# Mutating a minibinder against a chalcone isomerase domain-containing protein

The target is a chalcone isomerase domain-containing protein from Gammaproteobacteria.

Target sequence: MDKKRFTRLAILLGLMSFGNVYAEDLSPPSINNQQAELPRCSKGELKAFRWIHVGYAELYLNNCKNPIDVFNDSPKQLRFIYERSIPAKAFREASEEYLKANLGDRYQAWRSAFDRFNRQYKDIDKGDFYDLIYDAENGLRLFLNNELLGALEDPEQGLAYFNIWFGKDPFSNALKEALLTPEM

Starting binder sequence: DDMDNYDFQERQTIKKLGKEGKDFVKEVRRRLKNGEKVDEDKVLDAAVAVFDPDVDAKKYLNIFKDQ

Folding the sequences together gives this model.
């Protein structure tokens, strides 16, 4: 299996040799100034069946003392760092089930938009990371390794998407608790 | 049974697969509690299969019986 995974930024650097002093910062591409500069407020472990370490999630908010901001129109970012391979279909199907469970009638009303967005997930290899970056002007944007994959431009739909992690039926109760407990 | 104690992934396993799914979830929890080994890749495959409507997830639950 040859997954075409050339790192766009690594091409720019030319080499990982000692001759080049710095790797580029792999921070998410800025949508505007608010997204690129948010502090990391919390970190939690991603697990399958409460046991198998899959990776980490990191929450970025403008004000770490106000974790309820995950539900308002304040700028926010979730980063998911994977340490195991996961097929694209798993992200798509799981996201659909979580959205259905948490949003009820809103999921049905917005199903077409969520389906388009969820189809943008790709196969994940170890070391890959997603970012979900929200702001009120641009809605929710999905990045894989700093490459933009798709967006929910409607801010209401973008905010509702965070119910996967922070809603009444979250992906993981332990992860929700960890992310809503700021490190600071 | 106390469904309030199961997380979403476990509840989906039980919902999709009934008694076999519940037995699987209980066995995973038992092995975790007792520090018993399990094939981590197969547990992950089972977790992925639970959400895949095109896969017979039951075949992914046999990891404890035939090994």
């Amino acid at each position: 299996m040859d997954k075409k995974r050339f790192t766009r930024l690594a091409i720019l650097l030319g080499l990982m040799s000692f001759g080049n002093v710095y790797a580029e910062d792999l921070s998410p591409p800025s949508i505007n100034n608010q997204q690129a500069e948010l502090p990391r407020c919390s970190k939690g472990e991603l697990k399958a069946f409460r046991w198998i370490h899959v990776g980490y999630a990191e929450l970025y908010l403008n004000n770490c003392k106000n974790p309820i901001d995950v539900f308002n129109d304040s700028p926010k970012q979730l980063r998911f760092i994977y340490e195991r391979s996961i097929p694209a279909k798993a992200f798509r199907e799981a996201s659909e089930e979580y959205l259905k469970a948490n949003l009820g009638d809103r999921y049905q009303a917005w199903r077409s938009a969520f389906d388009r967005f969820n189809r943008q997930y790709k196969d994940i290899d170890k070391g890959d990371f997603y970012d979900l970056i929200y702001d009120a002007e641009n809605g929710l944007r999905l990045f894989l390794n700093n490459e933009l994959l798709g967006a929910l431009e409607d801010p209401e739909q973008g905010l509702a998407y965070f119910n996967i992690w922070f809603g009444k039926d979250p992906f993981s109760n332990a992860l929700k608790e960890a992310l809503l407990t700021p490190e600071m | 049974d106390d469904m309030d104690n199961y997380d979403f992934q476990e509840r989906q396993t039980i919902k999709k697969l009934g008694k076999e799914g519940k037995d699987f979830v209980k066995e995973v929890r038992r092995r975790l509690k007792n520090g018993e080994k399990v094939d981590e890749d197969k547990v992950l495959d089972a977790a992925v299969a639970v959400f895949d409507p095109d896969v017979d997830a039951k075949k992914y639950l046999n990891i404890f019986k035939d090994q």

Every structure and outcome here is a computed prediction, not a laboratory measurement.

## 1. D52I

Binder D52, in a loop after helix 3, rests against target K89 and forms a salt bridge with it. Replacing it with isoleucine is predicted to be tolerated, with no clear gain, and the starting design remains the best design so far.

I52 still touches K89 but cannot pair with its charge, and a few contacts elsewhere disappear. The salt bridge apparently contributes little, as is common for exposed charge pairs.

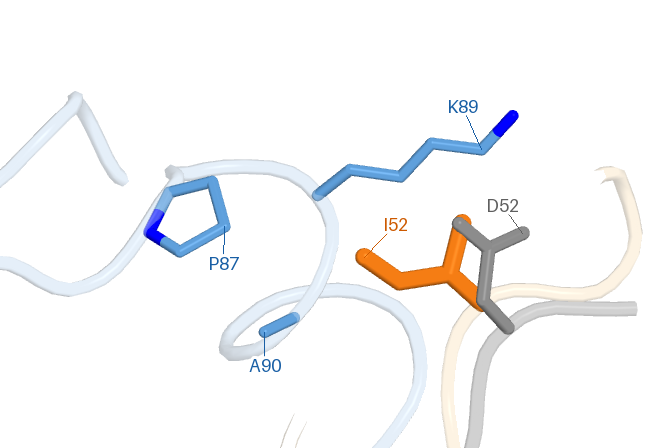
D52I near target P87, K89 and A90, with the old side chain in gray, the new one in orange and target residues in blue. Only one of the repeated predictions is pictured each time, with dashes for its possible hydrogen bonds; the text goes by what most predictions agree on, which may be fewer bonds.

## 2. F8E

In helix 1, binder F8 lies against target E97, Y98, A101 and D169. With glutamate in its place, the candidate is expected to be a much weaker binder and is dropped.

The variant cannot be placed reliably on the target, so its contacts are unknown. The likely trouble is that it gives up an aromatic ring while bringing a negative charge toward acidic E97 and D169.

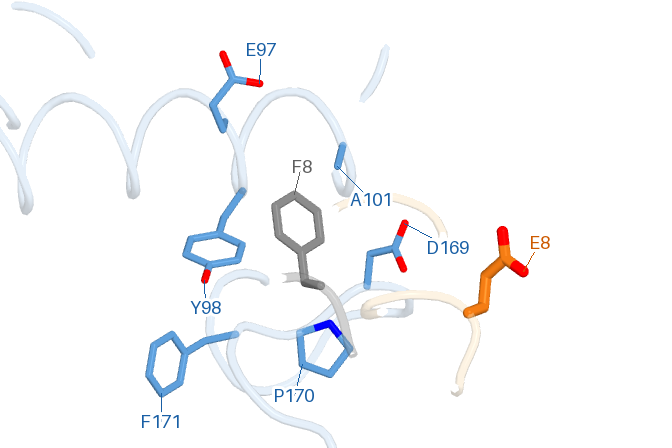
F8E laid onto the earlier design's pose, with target residues including E97, Y98, A101 and D169.

## 3. V28Y

Binder V28, in helix 2, touches target W51. Tyrosine here leaves predicted binding about the same, so valine stays.

Y28 keeps the W51 contact, meets target F49 and hydrogen bonds to the F49 backbone. Elsewhere, binder Q12 gains a hydrogen bond to target E97. Added contacts need not bring a net gain, perhaps because polar groups must give up water to make them.

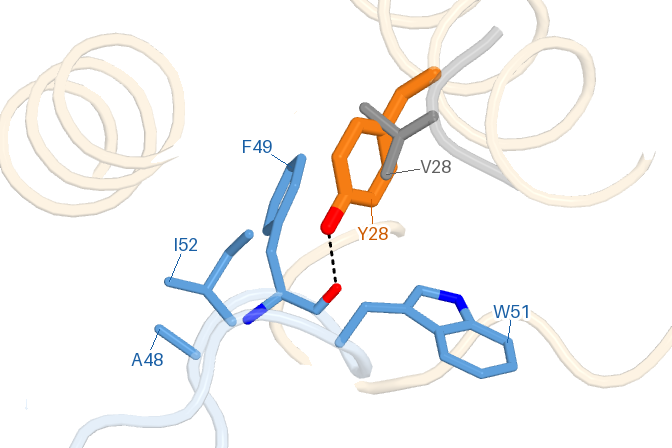
V28Y beside target A48, F49, W51 and I52.

## 4. L32F+L44R

This candidate changes binder L32, which contacts target W51 from helix 2, and binder L44, which contacts target R84 from helix 3. The pair is predicted to be severely damaging, and neither mutation is kept.

No dependable binding pose emerges. Phenylalanine might crowd W51, and arginine might repel R84, but this candidate alone cannot separate the effects.

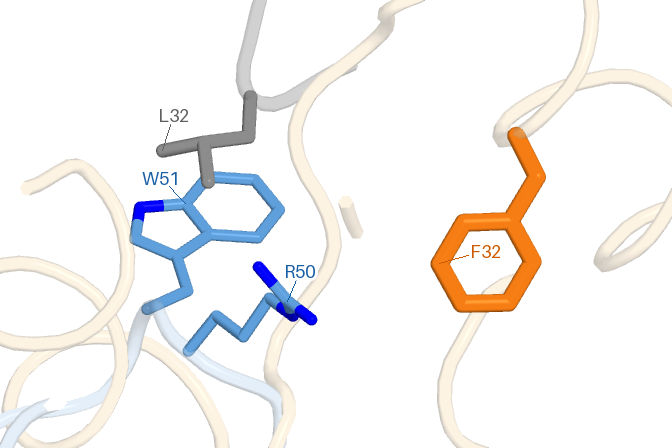
L32F laid onto the earlier design's pose, next to target R50 and W51.

## 5. L44R

Now binder L44, the neighbor of target R84, becomes arginine on its own. The mutation is predicted to weaken binding and is set aside.

The pose is again uncertain. A charged side chain probably suits this partly nonpolar site poorly, especially next to another arginine. The penalty is smaller than that of the double mutation, suggesting that L32F adds a cost there.

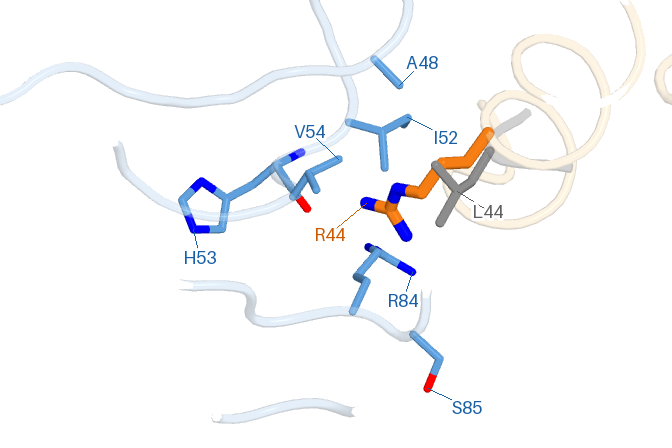
L44R laid onto the earlier design's pose, among target residues including I52, V54 and R84.

## 6. Q12R

Binder Q12, in helix 1, only grazes target E97. Arginine at this position is predicted to strengthen binding greatly, and the candidate becomes the best design so far.

R12 forms salt bridges with target E93 and E97, and the binder settles into a shifted pose. Binder D7 now hydrogen bonds to the backbone of target F49 and R50, while binder Q9 loses its bond to the F49 backbone. Binder F8 leaves target A101 and D169 and meets E93. A long, positive side chain seems well matched to these glutamates, which lie a helical turn apart, though the rearrangement may also contribute.

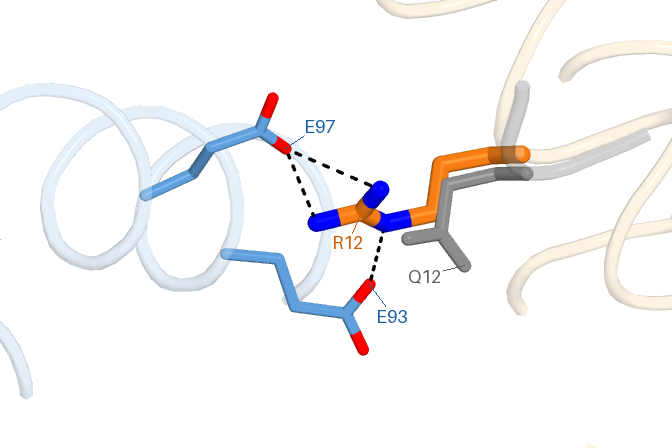
Q12R with target E93 and E97, the old binder laid onto the new pose.

## 7. R29W

In the Q12R design, binder R29 of helix 2 leans on target W51 and sits near the like charge of target R50. The tryptophan candidate is far inferior by the score, so R29 stays.

W29 touches both R50 and W51, but binder V28, L32 and K33 lose their respective contacts with target F49, I52 and W51. The rigid ring may disturb how helix 2 sits, outweighing any relief of charge repulsion.

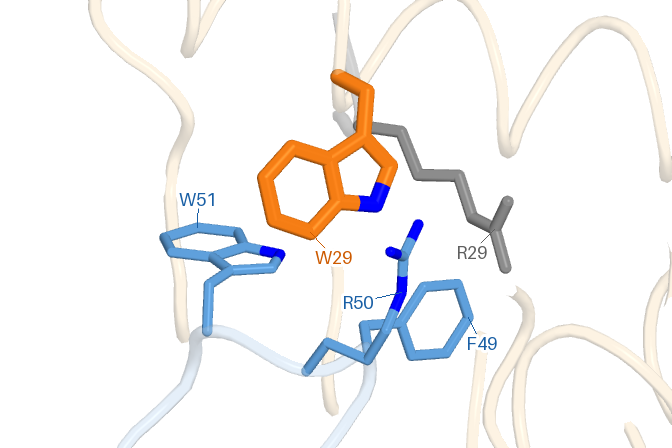
R29W alongside target F49, R50 and W51.

## 8. R29P

The same binder arginine, next to target R50 and W51, is changed to proline. A weaker binder is expected, and the mutation is discarded.

P29 still touches W51, but the pose moves. Binder D7 trades its hydrogen bonds to the target F49 and R50 backbone for one to target N173, and binder F8 leaves target E93. Proline tends to distort helices, so this replacement may also unsettle helix 2.

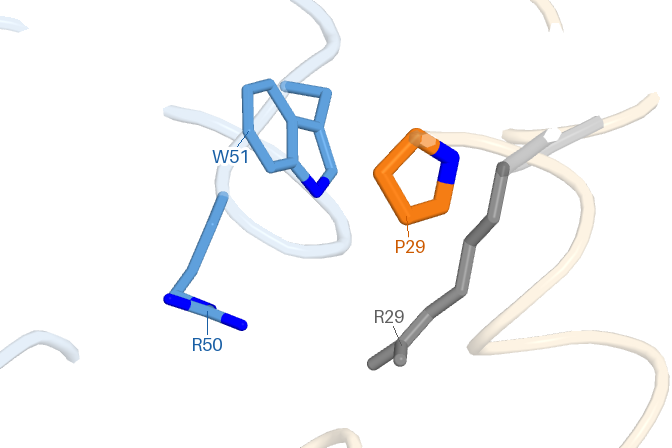
R29P next to target R50 and W51.

## 9. V28L

Binder V28, which contacts target F49 in the best design so far, becomes leucine. This modest change in chemistry is predicted to weaken binding sharply and is not kept.

L28 still meets F49, but the binder shifts. Its F8 loses target E93 and A94, and its R11 loses a salt bridge to target E97. Size alone is a poor explanation, since tyrosine is tolerated in the starting design. Leucine's shape may matter, or the pose adopted with Q12R may be less forgiving.

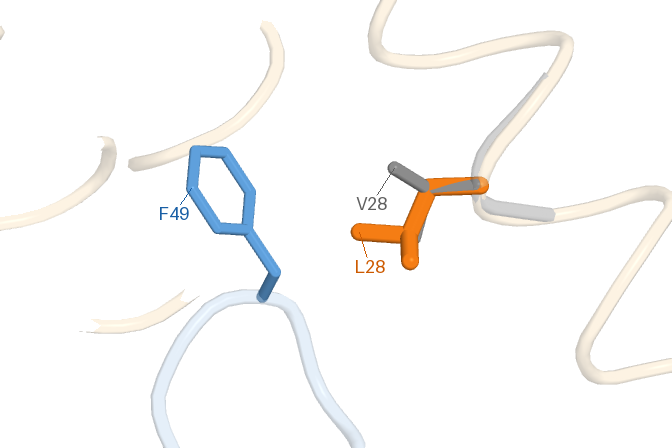
V28L with target F49, the old binder laid onto the new pose.

## 10. L44E

Binder L44 now lies against target I52, V54 and R84. Glutamate here is predicted to be damaging, leaving the Q12R design in place.

E44 retains only the R84 contact. Although binder E40 gains a salt bridge to R84, that probably cannot make up for the lost hydrophobic contact with I52 and V54.

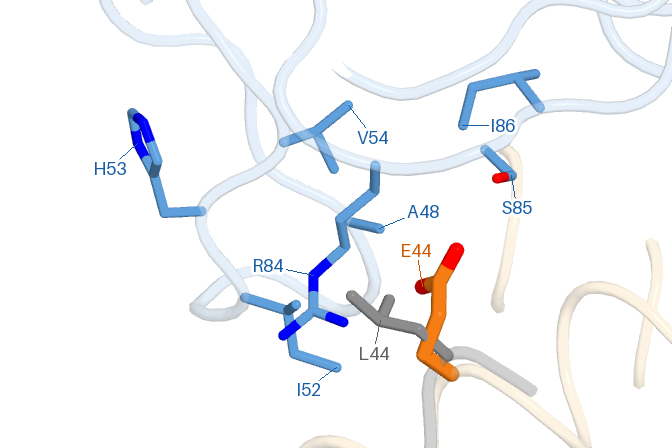
L44E among target residues including I52, V54, R84 and I86.

## 11. L44W

Tryptophan is next to replace binder L44 against target I52, V54 and R84. This candidate is superior by the score, making Q12R+L44W the best design so far.

W44 keeps leucine's partners, extends to target A48 and I86, and hydrogen bonds to the backbone of target S85. Nearby contacts rearrange, with binder V25 meeting target F49 and binder V28 moving to target W51. The broad indole ring likely covers this largely nonpolar patch more fully while offering an NH group to the backbone.

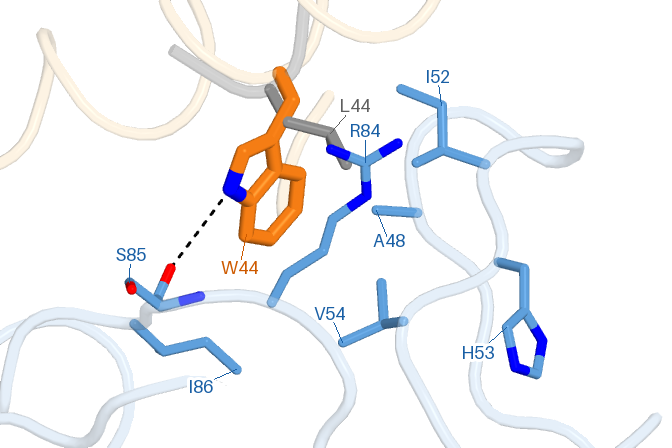
L44W with target residues including A48, I52, V54, R84, S85 and I86.

## 12. V48T

Binder V48, in helix 3, rests on target P87. Threonine makes no appreciable difference to predicted binding and is not carried forward.

T48 makes the same contact. The two side chains have similar branched shapes, which presumably lets either fit against the proline.

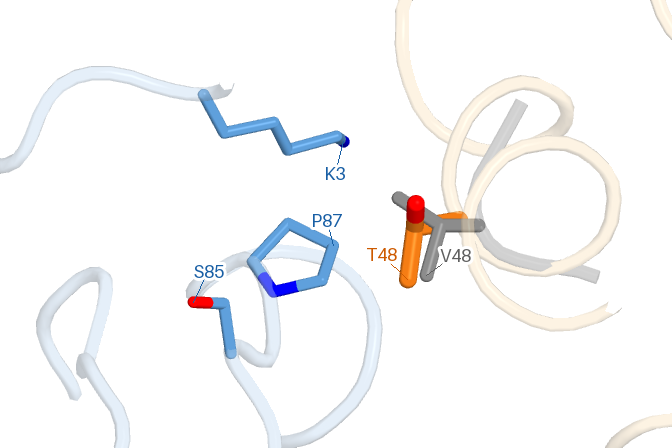
V48T near target K3, S85 and P87.

## 13. Q9F+T13M

Both mutations fall in helix 1, where binder Q9 contacts target A48 and F49, and binder T13 just brushes F49. Together they are predicted to be advantageous, and both join Q12R+L44W in the best design so far.

F9 lies against A48 and F49, and M13 reaches F49, although binder F8 loses contact with target E97. More hydrophobic surroundings for the F49 ring are a plausible reason for the gain. Neither mutation is tested alone, so the credit belongs to the pair.

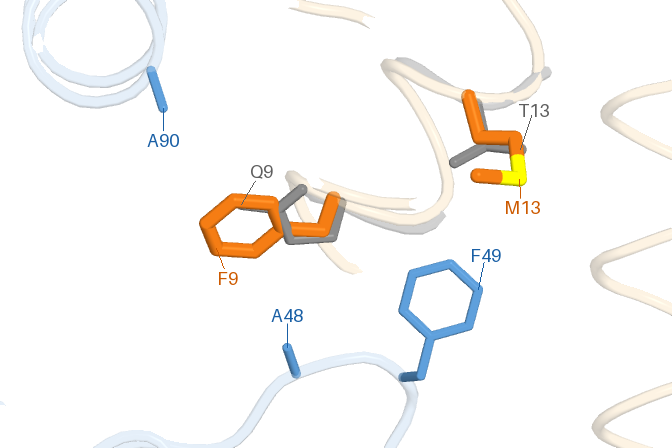
Q9F+T13M around target A48, F49 and A90.

## 14. V48R

Binder V48, still against target P87, is changed to arginine. The candidate is about level by the score, and valine is retained.

R48 keeps the P87 contact and hydrogen bonds to target S85, while binder M13 loses touch with target F49. These changes may offset each other, or the position may simply be permissive.

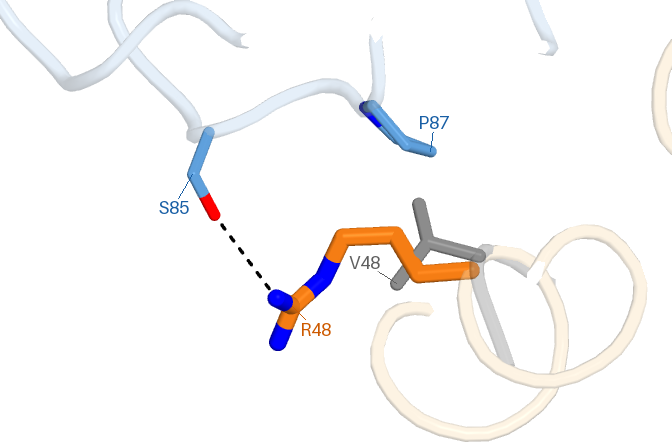
V48R beside target S85 and P87.

## 15. W44D

Binder W44 covers target A48, I52, V54, R84 and I86 and bonds to the S85 backbone. Substituting aspartate is expected to give a weaker binder, so tryptophan stays.

D44 forms a salt bridge with R84 but loses the rest of the patch. As with the other charged residues tried here, the likely lesson is that charge cannot replace nonpolar coverage.

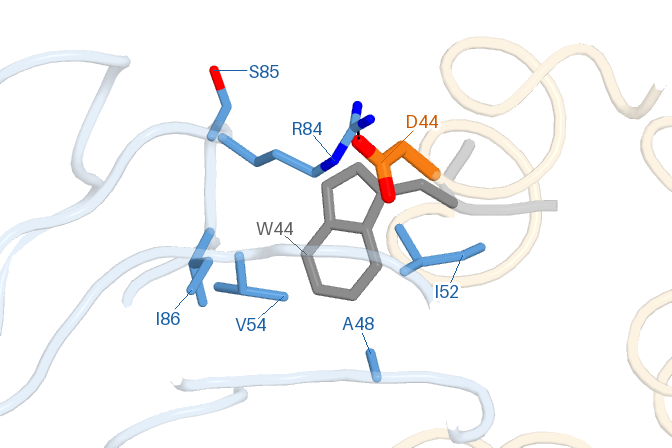
W44D among target A48, I52, V54, R84, S85 and I86.

## 16. R11M

Binder R11, in helix 1, forms a salt bridge with target E97 and a hydrogen bond with target Y98. Methionine is predicted to be tolerated, but brings no advantage and is not adopted.

M11 makes no consistent contact with the target. The interactions of R11 thus seem dispensable, possibly because binder R12 also pairs with E97.

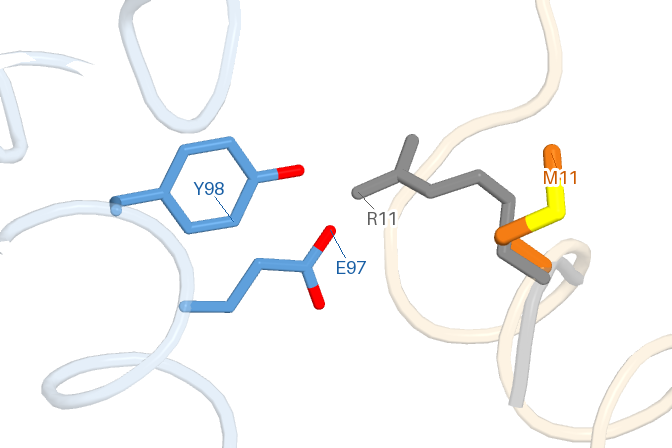
R11M near target E97 and Y98.

## 17. M3D

Binder M3, in the N-terminal loop, has no lasting contact with the target. With aspartate there, predicted binding is essentially unchanged, and methionine stays.

D3 only skims target R50. The loop is probably too mobile to hold these opposite charges together.

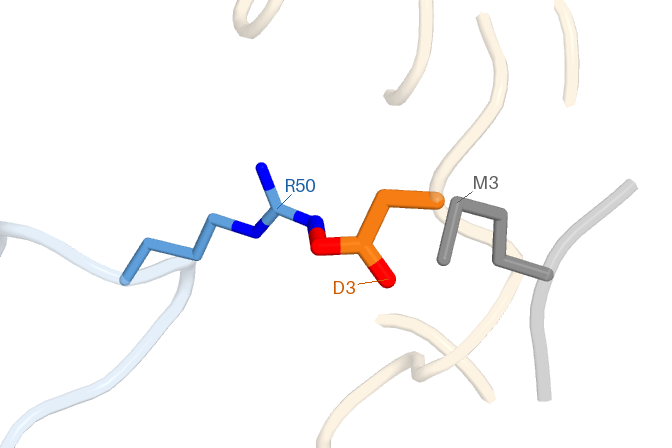
M3D with target R50, the old binder laid onto the new pose.

## The final design

The best design overall carries Q9F+Q12R+T13M+L44W. It is expected to be a much stronger binder than the starting design, and its interface is modelled with confidence.

Final binder sequence: DDMDNYDFFERRMIKKLGKEGKDFVKEVRRRLKNGEKVDEDKVWDAAVAVFDPDVDAKKYLNIFKDQ

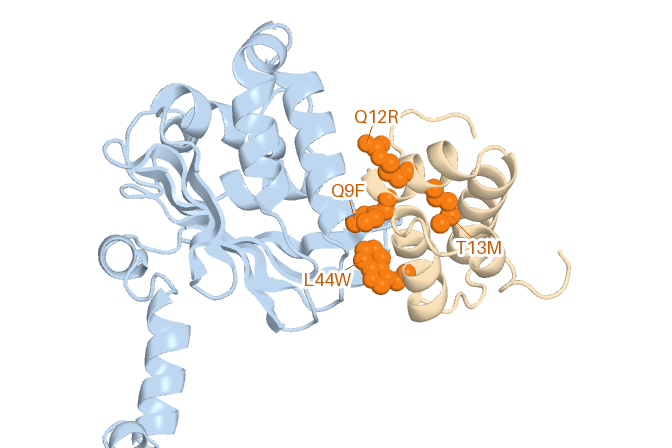
The final complex, with the target in pale blue, the binder in pale orange and the side chains of Q9F+Q12R+T13M+L44W as orange spheres.

## What this target wants from a binder

Against the target's helix, the predictions favor an aromatic residue alongside a positive charge. Binder F8 contacts target A90, E93, A94, Y98 and nearby F171, while binder R12, the largest predicted single gain, pairs with target E93 and E97.

Around target F49, W51 and I52, they favor hydrophobic coverage. Binder F9 and M13, favored as a pair, join F24, V25, V43 and A47 around target F49, while binder V28, L32 and V38 meet target W51. Binder position 44 does best with tryptophan, a large aromatic residue that spans the patch around target I52, V54 and I86 and bonds to the S85 backbone.

The predictions argue against glutamate at binder position 8 and either charge at 44, despite the nearby target R84. Helix 2 calls for care, since V28L, R29W and R29P are all predicted to weaken binding. Binder positions 3, 11, 48 and 52 accept the replacements tried but gain nothing from them.